Scientist: How does a nanobody hold a surface where greasy strand residues lie beside arginine-rich loops? It has to cover the hydrocarbon without stranding charged groups away from water. The target is a type II toxin-antitoxin system RelE/ParE family toxin from an unclassified Rhizobium.

The target sequence is MGYTLRPQAERDIIEAVKYIADHNPVAARRLRIDLLETMRRLGDMPMLGRHRDGTAEDLRSFPEGSYLIFYRVVKDGVAIIRVLHAARDWSNAMREPRY

The starting nanobody is QVQLQESGGGLEQPGGSLRLSCATSGVISNILIRGWYRQAPGKQRELVATFIEDPTTIYADFVEGRFTISRDNAKNTVYLQMNGLRPEDTAVYYCHAGVLNRAPISIANYWGQGTQVTVSS

A model of the two together, with the target as the first chain:
Amino acid sequence: MGYTLRPQAERDIIEAVKYIADHNPVAARRLRIDLLETMRRLGDMPMLGRHRDGTAEDLRSFPEGSYLIFYRVVKDGVAIIRVLHAARDWSNAMREPRY
Amino acid sequence: QVQLQESGGGLEQPGGSLRLSCATSGVISNILIRGWYRQAPGKQRELVATFIEDPTTIYADFVEGRFTISRDNAKNTVYLQMNGLRPEDTAVYYCHAGVLNRAPISIANYWGQGTQVTVSS
């Protein structure tokens, strides 16, 4: 059916696009398009991502470029939990409890 | 919780080869990402090659098919085979691991100490 974005995932996408935009606005726009298209695919095929056992949330992950999309399967698609860069230091810029 | 130890750097001539190794120890069950970055003097650290949720691999454009990332899961070791070395490849090469944290969901980044690669002109 589709996908929903949790507030943290929305912020993650905004920050990812913003990180690129000052130096390469074309690449930033493409990143946004690619992430949204991949989220739509996950909503259509929720089992595409790898299952990440070890939590009560039944977490899955799926790569898009240098990013990982973390999501859960829900009744009518997926809920996108986080969108995180593979190597960027989230602890300084993107600390969840501080925001 | 995760320690990374690089080896294999050194001095080489243009066109030469080096193989970098990165052994991983500690709690390895949640490692999602393993790869190689480099940093030349006065420059920002930049991606060379990485596994993202194996088997997906990404290479930087400047690699131009000259480097190959590989892994030996039994030894918890990632390799970077560097062929066709050029003077502009001179840099400190860092092993990287990205580890999933679940509370909150995040990626914790771990880096090795770095190994110097020098390609003489």

Colleague: All structures and binding effects here are computed, and none has been tested experimentally. Numbering runs sequentially along each chain, without an antibody scheme. Edits are always to the binder, and each candidate is compared with the template, the best design so far.

Scientist: Take E53L+P104R+I105Q. In CDR2, E53 forms a salt bridge with target R52 and hydrogen-bonds to S61. In CDR3, P104 has no steady partner, while I105 nestles against target L59, F70, I81 and R82.

Colleague: This is predicted to be very harmful, with no reliable pose emerging. Leucine cannot make glutamate's polar bonds, and glutamine brings an amide to a greasy patch; either could be responsible.

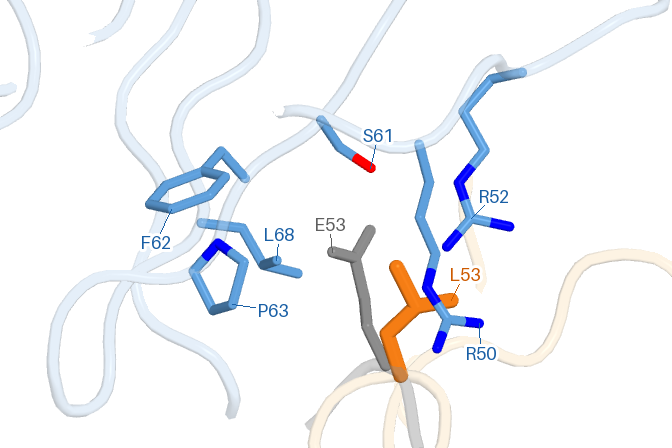
E53L overlaid on the template's pose near target R50, R52 and S61, with the old side chain gray, the new orange and target residues blue, as in every close-up. Dashes in these pictures mark polar contacts in a single prediction; the text goes by what most predictions agree on, which may be fewer bonds.

Scientist: What about L100I+S106P? In CDR3, L100 rests against target R52 and F70, and S106 grazes L84.

Colleague: The pair is predicted to be severely harmful, and the binder finds no convincing placement. Earlier branching at 100 may fit poorly, or proline may distort the loop beside binder I105.

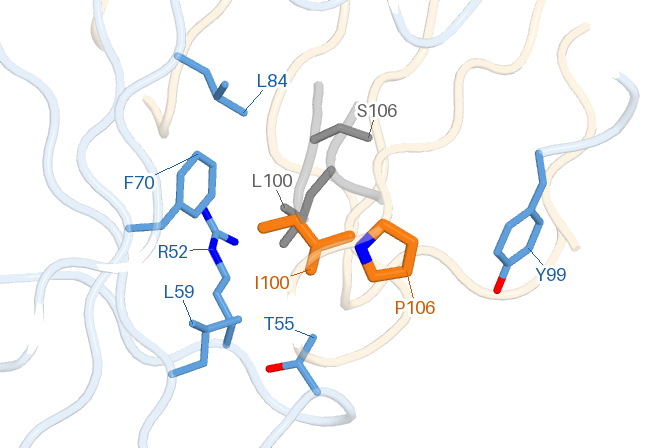
L100I and S106P with target R52, F70 and L84.

Scientist: And I58L+S106T+N109R? I58 in CDR2 touches target G65, S106 skims L84, and N109 in CDR3 hydrogen-bonds to the backbone of A87 and R88.

Colleague: Together they are predicted to be helpful, and become the template. L58 meets target S66, T106 remains peripheral, and R109 bonds to the backbone of H85, A86 and R88. The binder's framework Y37 gains a bond to target A87's backbone. Arginine's reach and multiple donors plausibly suit this loop's carbonyls, though its contribution isn't isolated.

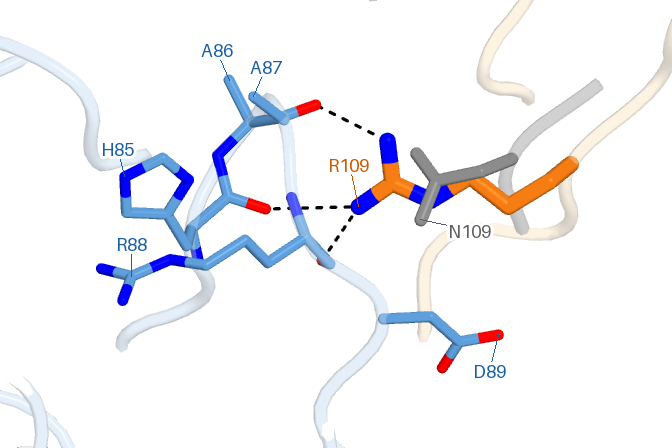
N109R beside target H85, A86, A87 and R88.

Scientist: Consider E53N+P55M+A103R. E53 pairs with target R52 and bonds to S61; P55 in CDR2 and A103 in CDR3 lack steady contacts.

Colleague: This set is predicted to be helpful, so it carries forward. N53 hydrogen-bonds to target R52 and to both the side chain and backbone of S61. M55 lies against target R50, F62 and P63, binder D54 gains a salt bridge with R50, and R103 stays unengaged. The added bonding and coverage may outweigh glutamate's lost salt bridge.

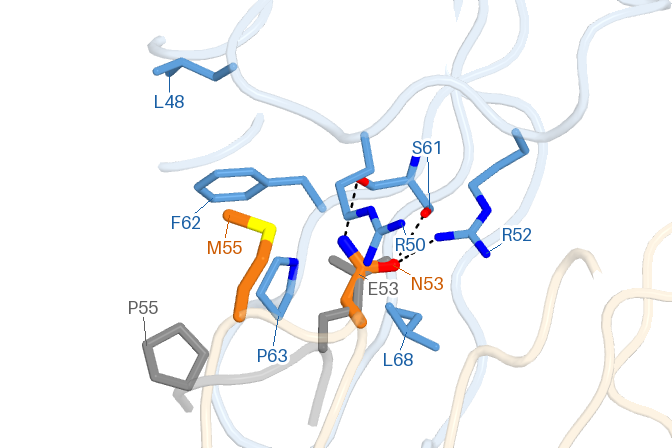
E53N and P55M among target R50, R52, S61, F62 and P63.

Scientist: How does T57I+P104T+R109D fare? Neither T57 in CDR2 nor P104 steadily engages the target; R109 bonds to the backbone of target H85 and A86 and leans on W90.

Colleague: It is predicted to be harmful. I57 finds no partner, T104 just brushes target R82, and D109 trades the backbone bonds for a salt bridge with R88. That trade could cost something, but so could altered loop shapes at 57 or 104.

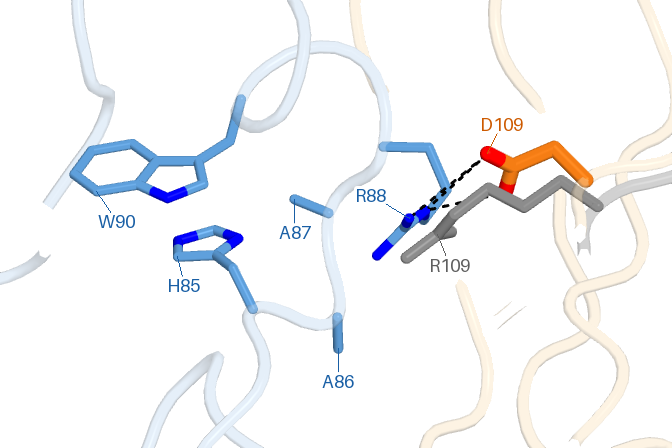
R109D near target H85, A86, R88 and W90.

Scientist: What of N53D+M55G+R109D? N53 bonds to target R52 and S61, M55 covers R50, F62 and P63, and R109 holds the H85 and A86 backbone.

Colleague: The combination is predicted to be very harmful, and the pose shifts. D53 forms salt bridges with target R50 and R52 but leaves S61, G55 loses methionine's contacts, and D109 pairs with R88. Extra charge pairs apparently cannot replace the lost fit.

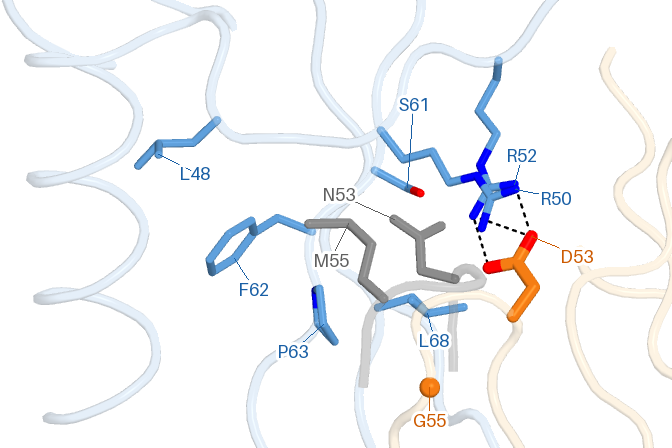
N53D and M55G with target R50, R52, S61 and P63.

Scientist: In CDR1, what happens with N30E+I31D? N30 touches target R52 and bonds to D53's backbone, while I31 only grazes R52.

Colleague: These are predicted to be harmful. E30 gains a salt bridge with target R52 but drops the backbone bond, and D31 remains marginal. The nearby target D53 may repel the added acids.

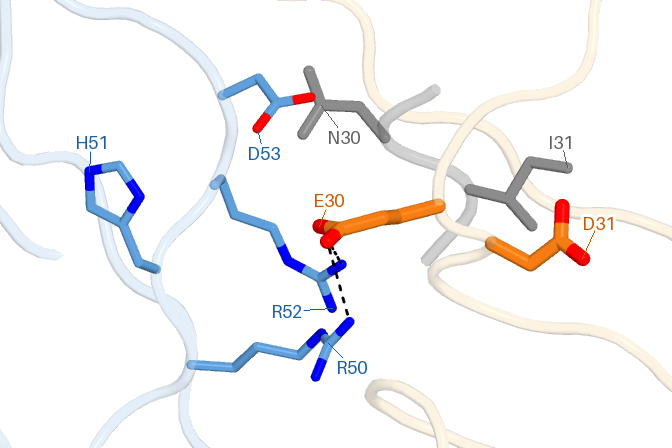
N30E and I31D near target R52 and D53.

Scientist: Now N53S+L100D+R109Y. N53 bonds to target R52 and S61, L100 contacts R52 and F70, and R109 reaches the H85 and A86 backbone.

Colleague: That candidate is predicted to be strongly harmful, leaving no dependable pose. A carboxylate against target F70 is a plausible culprit, but serine also shortens the reach at 53, and tyrosine lacks arginine's several donors.

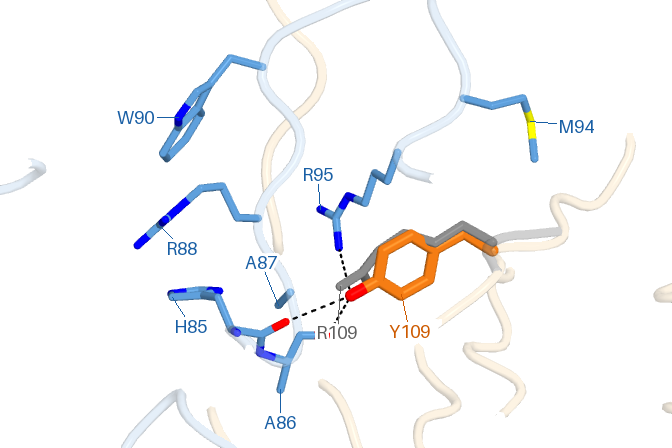
R109Y near target H85, A86 and W90.

Scientist: What about I52Y+N53L+I107A? I52 in CDR2 sits against target L68 and A86, N53 bonds to R52 and S61, and I107 in CDR3 touches L84.

Colleague: They are predicted to be very harmful, and the complex stays unresolved. Tyrosine may crowd its site, leucine forfeits side-chain hydrogen bonds, and alanine probably covers target L84 poorly.

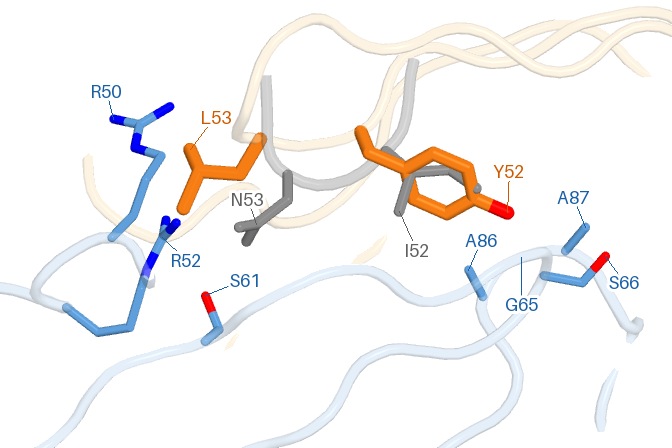
N53L and I52Y overlaid on the template's pose near target R52, S61 and A86.

Scientist: And I52P+N53L+R109T? Again I52 contacts target L68 and A86, N53 bonds to R52 and S61, and R109 holds the H85 and A86 backbone.

Colleague: This too is predicted to be severely harmful, without a trustworthy arrangement. Proline could bend CDR2, and threonine lacks arginine's reach. N53L recurs, though never alone.

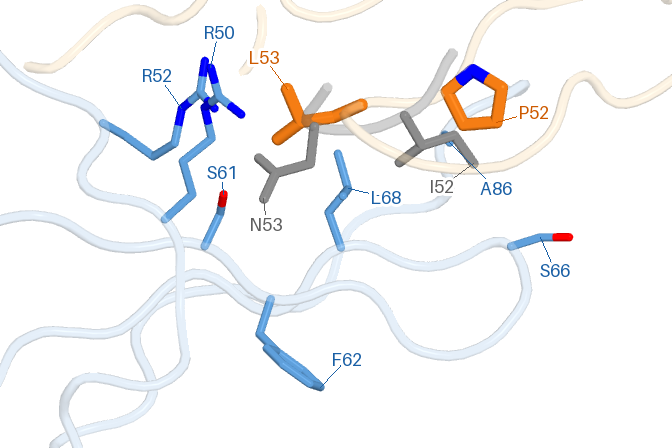
N53L and I52P with target R52, S61, L68 and A86.

Scientist: Take I31V+L32Y+I33V in CDR1. I31 skims target R52, L32 lies against R52, L68 and F70, and I33 against L68 and A86.

Colleague: The trio is predicted to be very harmful. V31's backbone bonds to target R52 and Y32 reaches S61, but neither Y32 nor V33 touches L68. Binder N53 and L100 also lose their contacts with R52. The ring may displace neighbors while the shorter V33 leaves a gap.

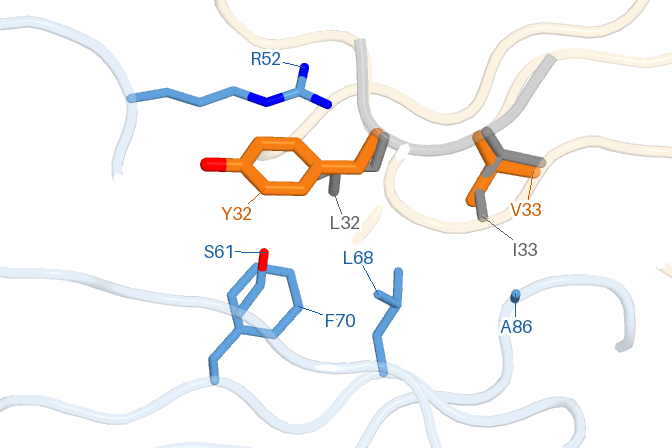
L32Y and I33V beside target R52, L68, F70 and A86.

Scientist: How about N53I+I105V+R109K? N53 bonds to target R52 and S61, I105 meets L59, F70, I81 and R82, and R109 engages H85, A86 and W90.

Colleague: These edits are predicted to be strongly harmful. V105 keeps the same partners, I53 touches target S61 without bonding to it, and K109 retains only W90. Lost hydrogen bonds at 53 and 109 seem the likelier cause.

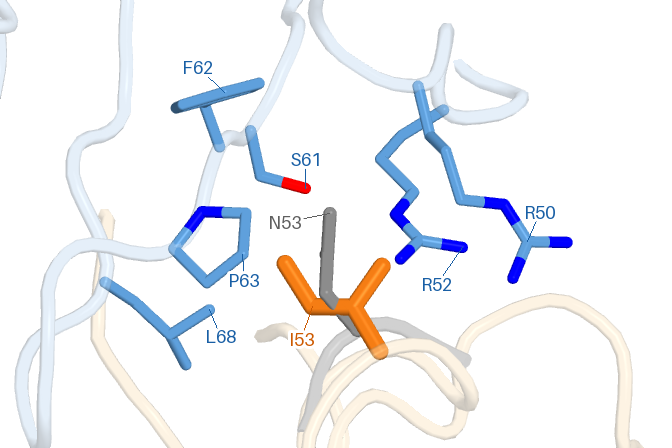
N53I among target R50, R52, S61, F62 and L68.

Scientist: What does L32V+R109D do? L32 touches target R52, L68 and F70; R109 bonds to the H85 and A86 backbone.

Colleague: It is predicted to be harmless, about level with the template, which stays. V32 loses target F70 but keeps R52 and L68. D109 pairs with target R88, and binder R45 with D89. Aspartate at 109 therefore seems tolerable, pointing to its companions in the earlier setbacks, unless valine compensates here.

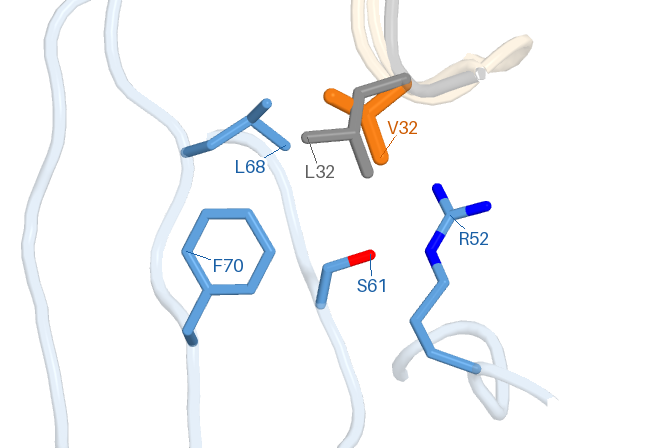
L32V with target R52, L68 and F70.

Scientist: Consider M55D+R102I. M55 covers target R50, F62 and P63, and R102 in CDR3 bonds to R52's backbone.

Colleague: The pair is predicted to be helpful and becomes the template. D55 forms a salt bridge with target R50, and I102 rests against T55. Binder D54 adds a salt bridge with target R52, and binder T56 touches P63. Adding an acid and removing an arginine should both suit this positive patch, so the credit can't be divided.

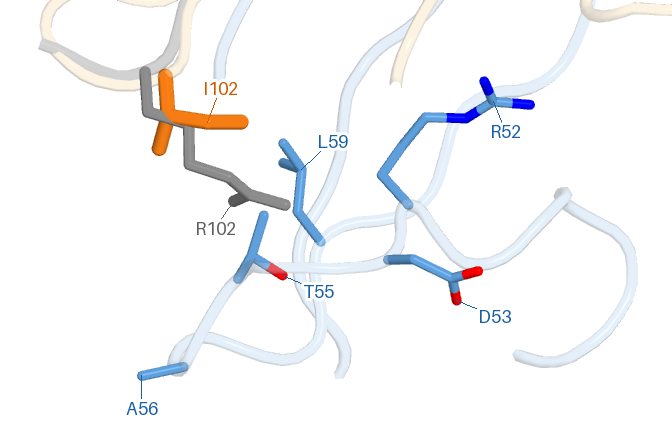
R102I near target R52, D53 and T55.

Scientist: What about I33L+N53F+R103P? I33 contacts target L68 and A86, N53 bonds to S61 and through its backbone to R50, and R103 grazes E57.

Colleague: This is predicted to be very harmful. L33 loses target L68, P103 has no partner, and F53 touches S61, F62, P63 and L68 without bonding to S61. Binder D54 also loses its bridge to R52. Added nonpolar contact seemingly fails to replace those interactions.

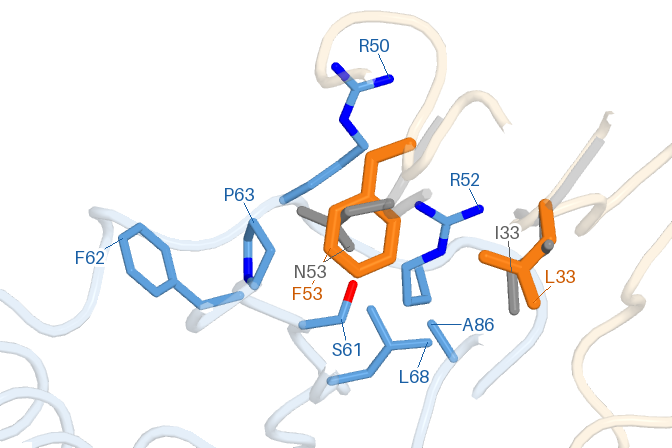
N53F and I33L with target S61, F62, L68 and A86.

Scientist: And L32F+D54S+T106V? L32 meets target R52 and F70, D54 forms salt bridges with R50 and R52, and T106 brushes R82 and L84.

Colleague: The set is predicted to be severely harmful, with no credible pose. Serine cannot form either salt bridge, and phenylalanine may crowd position 32, as tyrosine possibly does.

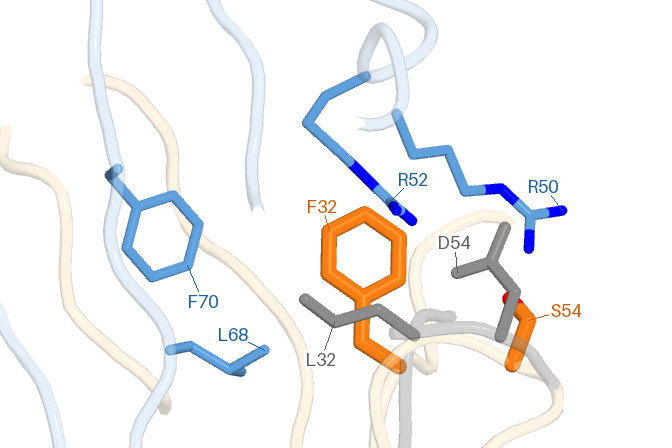
L32F and D54S near target R50, R52 and F70.

Scientist: Which design comes out best overall?

Colleague: The one carrying E53N+P55D+I58L+R102I+A103R+S106T+N109R. It is predicted to be far better than the start, with a confidently modeled interface.

Its sequence is QVQLQESGGGLEQPGGSLRLSCATSGVISNILIRGWYRQAPGKQRELVATFINDDTTLYADFVEGRFTISRDNAKNTVYLQMNGLRPEDTAVYYCHAGVLNIRPITIARYWGQGTQVTVSS

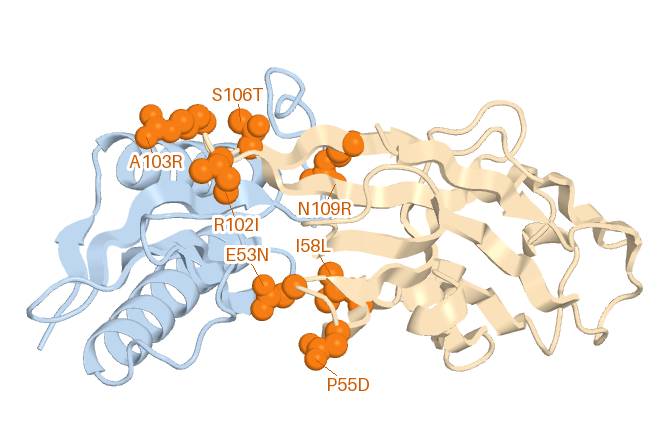
The final complex, with the target pale blue, the binder pale orange and side chains that differ from the start as orange spheres.

Scientist: So what does this target want from a binder?

Colleague: The predictions favor aliphatic side chains over its strands: binder L32 and L100 against target F70 and R52, I33 and I52 against L68 and A86, I105 against L59, F70 and I81, and I107 against L84. Around these, they favor binder N53 bonding to target S61, and acids at 54 and 55 facing target R50, with D54 also reaching R52. Binder Y37 and R109 hold the target backbone from H85 to R88, although aspartate at 109 can be tolerated.

Because the edits come in groups, the cautions are inferences. The predictions disfavor hydrophobic residues at 53, aromatic rings at 32, polar replacements at 100 or 105, proline at 52 or 106, and acids added wherever an arginine is near at the expense of existing hydrogen bonds and close fit.